# A minibinder for a RiboL-PSP-HEPN domain-containing protein

The target is a RiboL-PSP-HEPN domain-containing protein from Acinetobacter.

Target sequence: MKYSDLKDELNHVDYLVNEINRIAPAKENSNLTVRGELSGLLLVAMCAIYENMIKQIMIEYADSVHSDFSYYIEKKYEKLNSKITKKDLEEYLKLFSPRKEKAFKSELERMQKYLNKVHPNEKYQPLLSWRHSYAHSKTPLTTIEEAYEHHRYAKLIIYAFNRAIECS

Starting binder: MRSRRSGTRRERRRAARRAGGNVPPELLEYILRTIRRNGPESVTPEELARDGVVYSEADVERAVELILALLAR

Folding the sequences together gives this model.
Amino acid sequence: MKYSDLKDELNHVDYLVNEINRIAPAKENSNLTVRGELSGLLLVAMCAIYENMIKQIMIEYADSVHSDFSYYIEKKYEKLNSKITKKDLEEYLKLFSPRKEKAFKSELERMQKYLNKVHPNEKYQPLLSWRHSYAHSKTPLTTIEEAYEHHRYAKLIIYAFNRAIECS
Amino acid sequence: MRSRRSGTRRERRRAARRAGGNVPPELLEYILRTIRRNGPESVTPEELARDGVVYSEADVERAVELILALLAR
Repeated sequence: MKYSDLKDELNHVDYLVNEINRIAPAKENSNLTVRGELSGLLLVAMCAIYENMIKQIMIEYADSVHSDFSYYIEKKYEKLNSKITKKDLEEYLKLFSPRKEKAFKSELERMQKYLNKVHPNEKYQPLLSWRHSYAHSKTPLTTIEEAYEHHRYAKLIIYAFNRAIECS
Repeated sequence: MRSRRSGTRRERRRAARRAGGNVPPELLEYILRTIRRNGPESVTPEELARDGVVYSEADVERAVELILALLAR
């Protein structure tokens, strides 16, 4: 998948955060409760975007090989059911090739070096956990600001997956 | 809907805040609850007016747009 297309889709999160902050500004204490509720919806929206990007990356790769393969992949992964952990992504890549799984792990280690030893999954996994907890309890465990900060690292996971699937 | 009242300093301050894009939090909470109970199709300016919700049409539209954008994913 082209990086510009990924970036455009992932930048929709920026739009959602900006709209929340415009409509329910954090500086007004009267917005504290509703911003908590909105943070839960934001987490769900973010994870839905990530899930869709993972599906589209796999579908487009398969389409570059053969259209019948793309159709098979689209049907196979029609519903990921929020199974987009780092480990889930490794398993998806491994089904294409062990080399792609290895490339994904190596790319994340490379990124860790440039991020002052912060592995992208250290920030990605909590996002997925907060979304899961919200789905069960409806109790927000994070803020808009914290979720949006972690989104930066979630983007790196998605970019690494896109690069890895192209590995020969 | 009635015309918005003008003339008091408090009413002018309230209007100025809303012109800056801020939406009353109680309206956002009401719309969120309504969507949870009845689905997203239940929340339009017309439906809210029928339920006796007394807020500006602009505030309702902005609130509904945000929540639907969050739910569209």

All structures and changes in binding described here come from computation, not experiment.

## The loop, the second helix and the C-terminus

Applied to the starting binder, V23I+L71W is predicted to be detrimental to binding. The binder's Val23, in a loop, rests against target Ile23 and shares a backbone hydrogen bond with it, while Leu71, in the binder's fourth helix, only grazes target Leu41. The mutant has no reliable modelled placement on the target. Both replacements add bulk, so crowding is plausible, but neither can be blamed individually. The starting design stays.

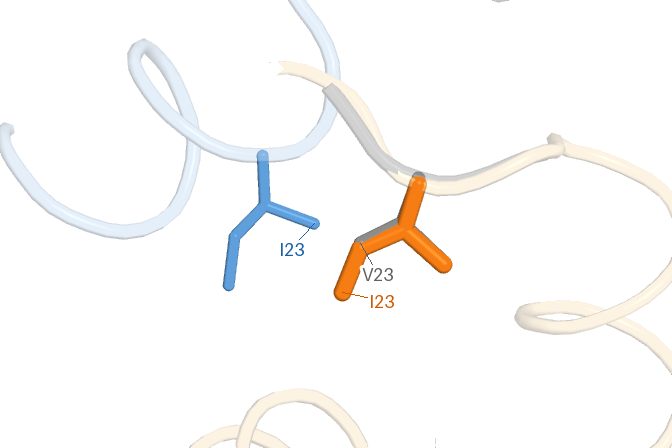
V23I beside target Ile23, with the old side chain in gray, the new one in orange and the target in blue. Only one of the repeated predictions is pictured each time, with dashes for its possible hydrogen bonds; the text counts only contacts that most of the models share.

If E29S were made, binding would probably improve. Glu29, in the binder's second helix, lies against target Val34 but also close to target Glu37, bringing negative charges together. The small, neutral serine only brushes these residues. Relief from repulsion seems to be worth more than the packing given up, and this mutant becomes the best design so far.

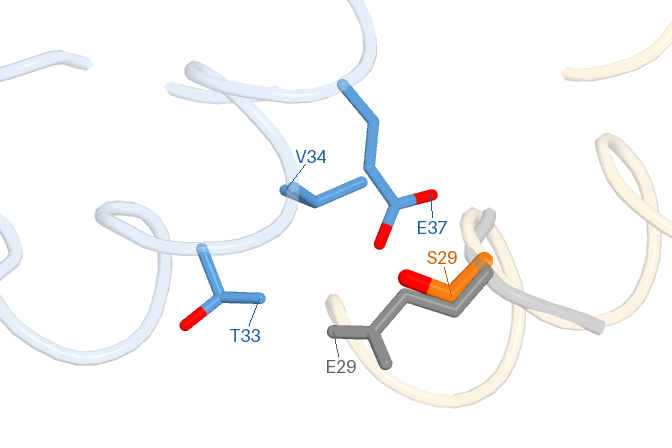
E29S with target Thr33, Val34 and Glu37.

For R73P, the prediction is that binding improves. The binder's last residue, Arg73, forms a salt bridge with target Glu9 in the starting model, but in the best design so far it simply leans on target Ala48. Proline instead settles against target Ala45 and Ile49. A compact, rigid ring may suit this nonpolar patch better than a long, flexible, charged chain. Pro73 is carried forward.

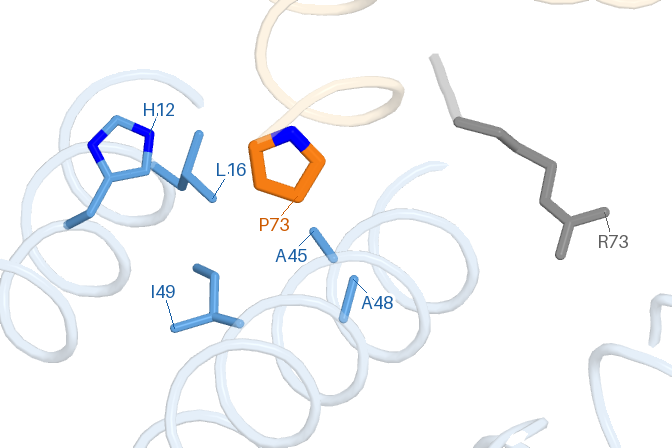
R73P with target His12, Leu16, Ala45, Ala48 and Ile49, the old binder superimposed on the new pose.

## The fourth helix

The mutant carrying L66I falls far short of the best design so far in predicted binding. Leu66, in the binder's fourth helix, nestles against target Glu19, Ile20 and Ile23. With isoleucine, the model cannot place the binder with confidence. The two side chains are equal in size and similarly hydrophobic, but isoleucine branches nearer the backbone, which suggests that shape matters here. Leu66 stays.

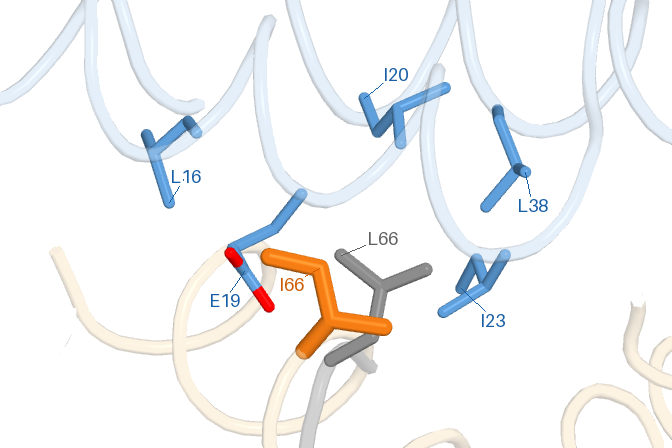
L66I with target Leu16, Glu19, Ile20, Ile23 and Leu38.

L66Y is expected to weaken binding greatly. Tyrosine brings a broad ring and a hydroxyl group to the spot where leucine meets target Glu19, Ile20 and Ile23, and no dependable pose emerges. There are thus no new contacts to inspect, although a site closely matched to leucine could account for both this result and the previous one. The replacement is dropped.

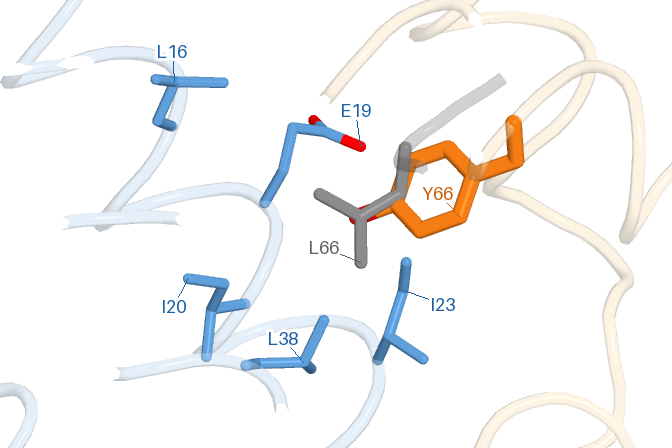
L66Y with target Leu16, Glu19, Ile20, Ile23 and Leu38.

## The loop and the second helix

Applied to the best design so far, N22S+L32M is predicted to benefit binding. In the binder's loop, Asn22 touches target Pro25 and hydrogen-bonds to target Glu28; serine keeps the proline contact but loses the bond. In the second helix, Leu32 lies against target Glu37 and Leu41, and the longer, more flexible methionine also reaches target Leu38. Nearby, the binder's Pro25 gains contact with target Val34, and its Leu28 with target Ile23. Fuller nonpolar packing may explain the gain, though the credit cannot be divided between the replacements. Both are kept.

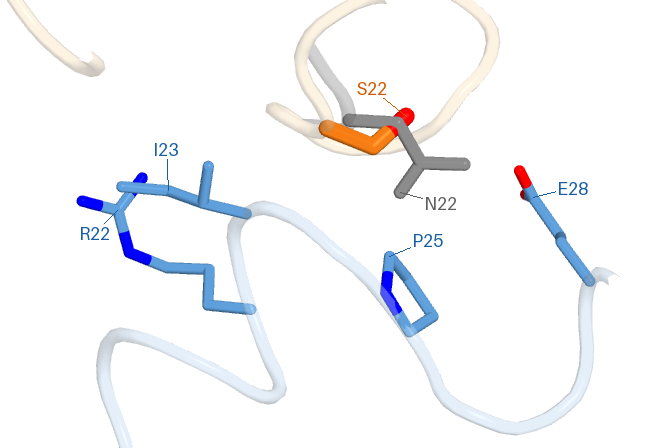
N22S with target Arg22, Ile23, Pro25 and Glu28.

If P25A were made, binding would probably be about the same. The binder's Pro25, early in the second helix, sits against target Ser30 and Val34. Alanine makes only light contact with these and with target Asn31, while elsewhere the binder's Arg13 comes to rest on target Tyr15. Either the proline's packing contributes little or the new contact compensates. The best design so far keeps Pro25.

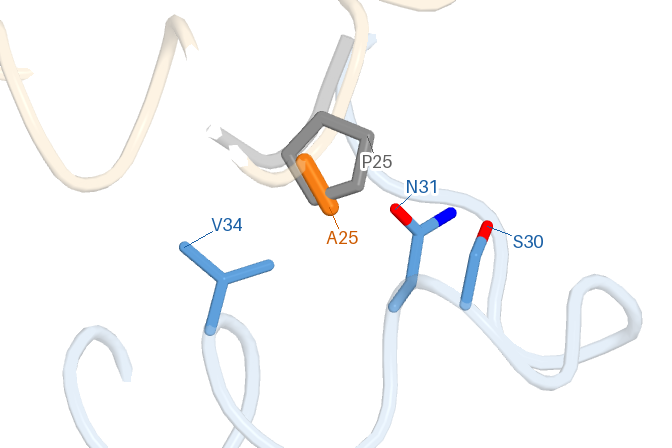
P25A with target Ser30, Asn31 and Val34.

## Positions 66 and 70 and the loop

The takeaway for L66F is that predicted binding deteriorates sharply. The fit of the binder's Leu66 against target Glu19, Ile20 and Ile23 gives way to an uncertain pose. Phenylalanine lacks tyrosine's hydroxyl, so that polar group cannot be the whole difficulty at this position. Hydrophobicity without leucine's shape appears insufficient, and the mutant is set aside.

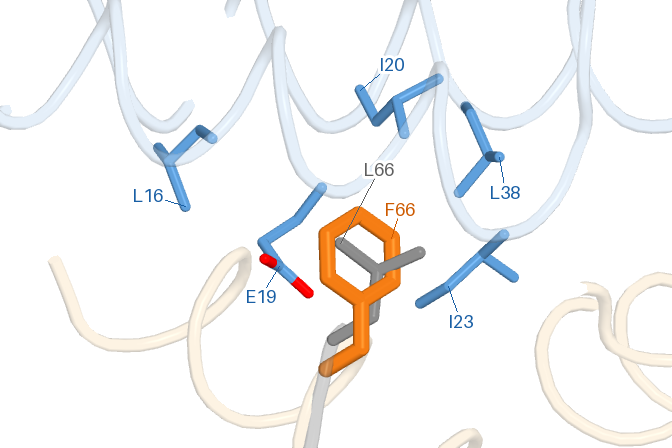
L66F with target Leu16, Glu19, Ile20, Ile23 and Leu38.

A mutant carrying L66I, now alongside Ser22 and Met32, is predicted to underperform the best design so far by a wide margin. Leucine's contacts with target Glu19, Ile20 and Ile23 are again replaced by no trustworthy arrangement. The changes elsewhere in the binder apparently do not make this position more forgiving, and Leu66 remains.

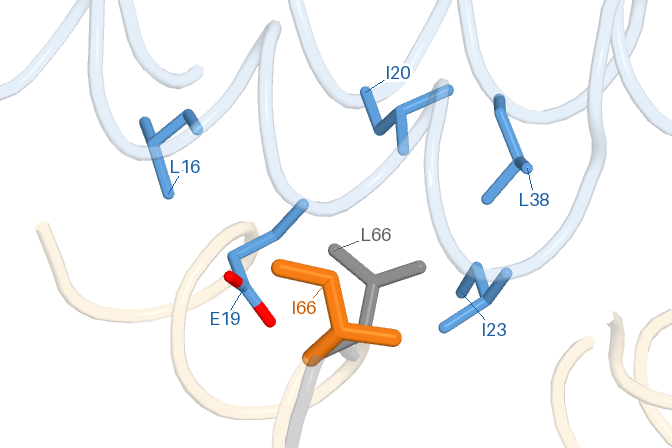
L66I in the design containing Ser22 and Met32, with target Leu16, Glu19, Ile20, Ile23 and Leu38.

L66M+L70H greatly weakens computed binding. The binder's Leu70 lies one helical turn beyond Leu66, in a hydrophobic patch formed by target Leu16, Ile20, Leu41 and Leu42. Histidine would put polar ring nitrogens into that patch, while methionine would remove the branch at position 66. Either could disturb the fit, but the replacements come together and the pose is unreliable, so their effects cannot be separated. Neither is kept.

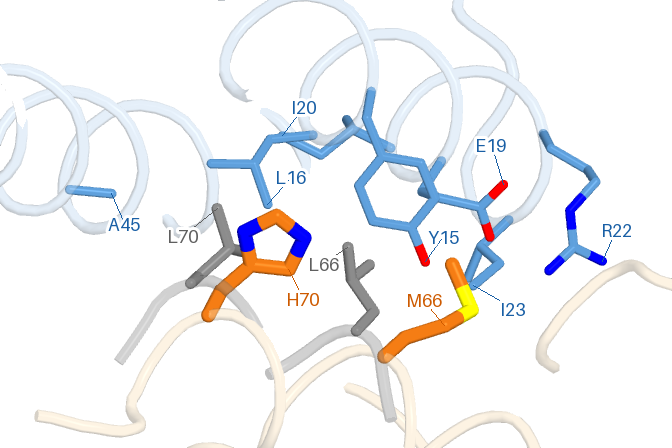
L66M+L70H superimposed on the earlier design's pose, with target residues including Leu16, Glu19, Ile20, Ile23 and Ala45.

Applied to the best design so far, V23S+L66Q is predicted to be highly detrimental. The binder's Val23 and Leu66 both touch target Ile23, and both become polar. Serine could in principle retain valine's backbone hydrogen bond, but the model finds no convincing pose in which to check. Given the other results at position 66, losing leucine might be enough, so this says little about serine itself. Both original residues stay.

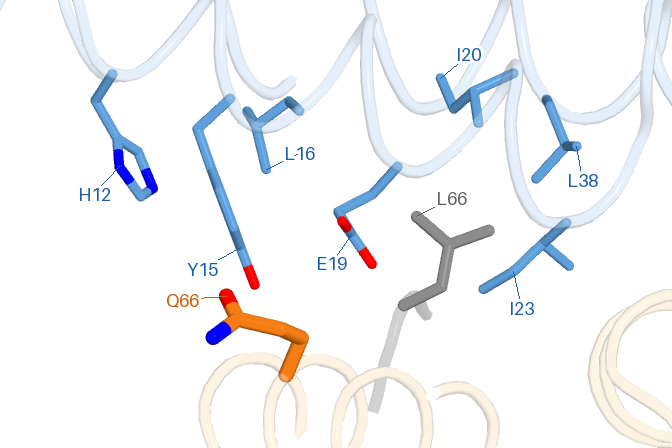
L66Q superimposed on the earlier design's pose, with target residues including Leu16, Glu19, Ile20, Ile23 and Leu38.

## The periphery and position 25

If E47R were made, binding would probably be improved. Position 47 lies in the binder's third helix, where neither glutamate nor arginine makes lasting contact with the target. The charge reversal might act through the binder's own fold or through longer-range electrostatics, but the contacts do not explain the result. This mutant becomes the best design so far.

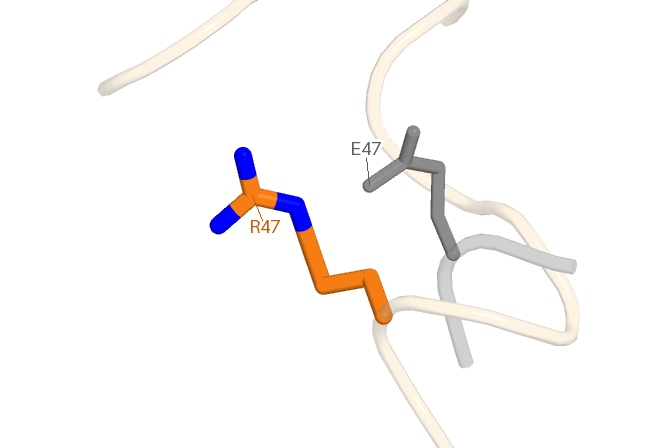
E47R, with no target residue near enough to be drawn.

For R2P+R18D, predicted binding holds roughly steady. The binder's Arg2 is in its N-terminal loop and Arg18 in its first helix, and neither position consistently touches the target before or after replacement. The pair makes the binder less positive without any clear effect, which argues against overall charge as a simple explanation for E47R. It is not carried forward.

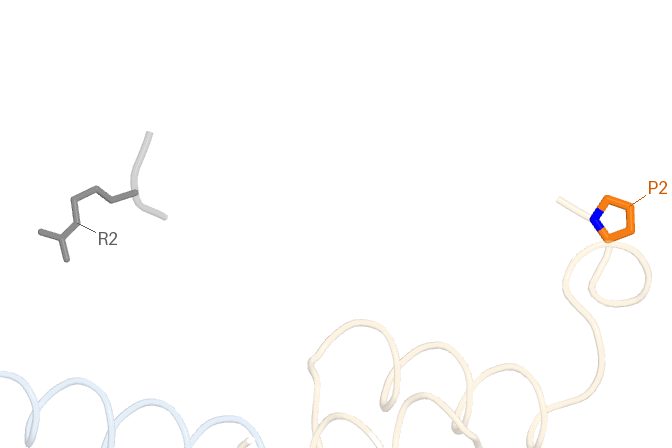
R2P with the old binder superimposed on the new pose and no target residue within drawing range.

The mutant carrying P25V trails the best design so far in modelled binding. Valine touches target Ser30 and Val34 just as proline does, but contacts further along the binder's second helix change. Ser29 loses a hydrogen bond that it has by now formed with target Glu37, and Met32 loses contact with target Leu41. The binder's Arg36 also moves away from the like-charged target Lys138. Since alanine is tolerated, the proline ring seems dispensable; more likely, the branched valine nudges the helix out of position. Pro25 stays.

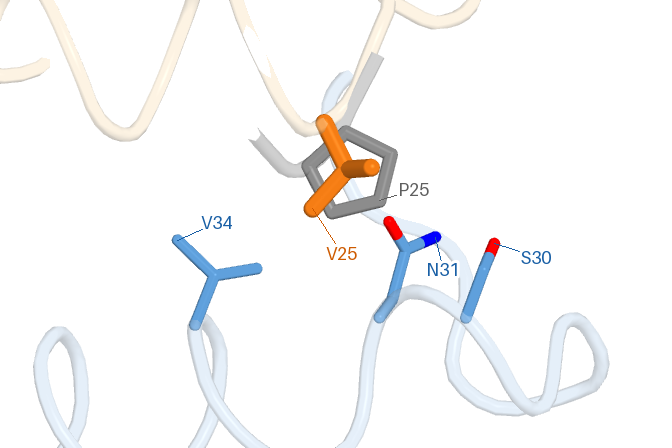
P25V with target Ser30, Asn31 and Val34.

R18E is expected to leave binding essentially unchanged. Like arginine, glutamate at this position in the binder's first helix has no persistent target partner. The binder's Arg36 is no longer close to target Lys138, but easing that possible repulsion brings no evident gain. The replacement is not adopted.

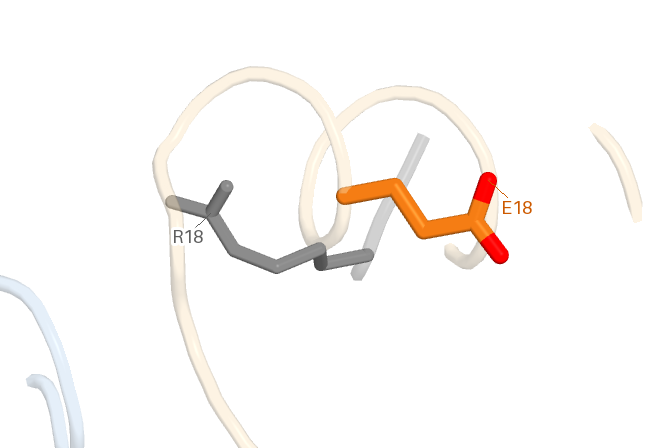
R18E with the old binder superimposed on the new pose and no target residue close enough to show.

## What the target asks of a binder

The best design overall carries N22S+E29S+L32M+E47R+R73P. It is predicted to bind far better than the starting design, with a confidently modelled interface.

Final binder: MRSRRSGTRRERRRAARRAGGSVPPELLSYIMRTIRRNGPESVTPERLARDGVVYSEADVERAVELILALLAP

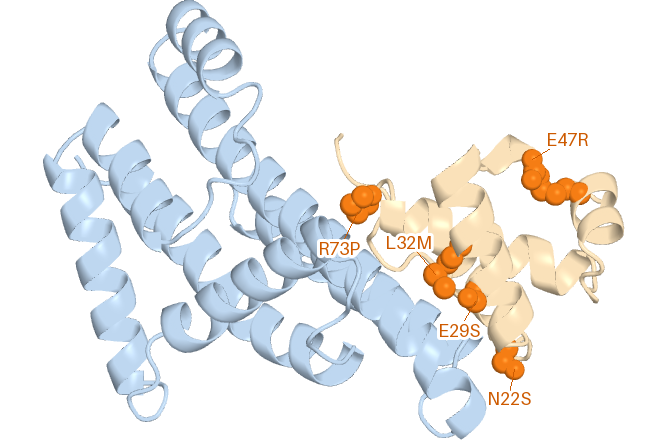
The final complex, with the target in pale blue, the binder in pale orange and the side chains that differ from the start as orange spheres.

The predictions favor a binder that covers the target's hydrophobic helical surface with closely fitting aliphatic side chains. Binder position 66, against target Glu19, Ile20 and Ile23, has the clearest preference: leucine. Leu70 covers target Leu16, Ile20, Leu41 and Leu42, although it is never varied alone. The binder's Val23 and Leu28 flank target Ile23, with Val23 adding a backbone hydrogen bond.

Around this core, the models favor a small, neutral side chain at binder position 29, where serine can hydrogen-bond to target Glu37, and proline at 73, against target Ala45 and Ile49. Met32, reaching target Leu38 and Leu41, is favored together with Ser22. Position 25 accepts proline or alanine, and Arg47 helps for reasons the contacts do not reveal.

The predictions argue against isoleucine or aromatic rings at binder position 66, valine at 25, and a negative charge facing target Glu37. Polar replacements in the hydrophobic core and added bulk at binder positions 23 and 71 also look unfavorable, though that evidence comes only from paired replacements.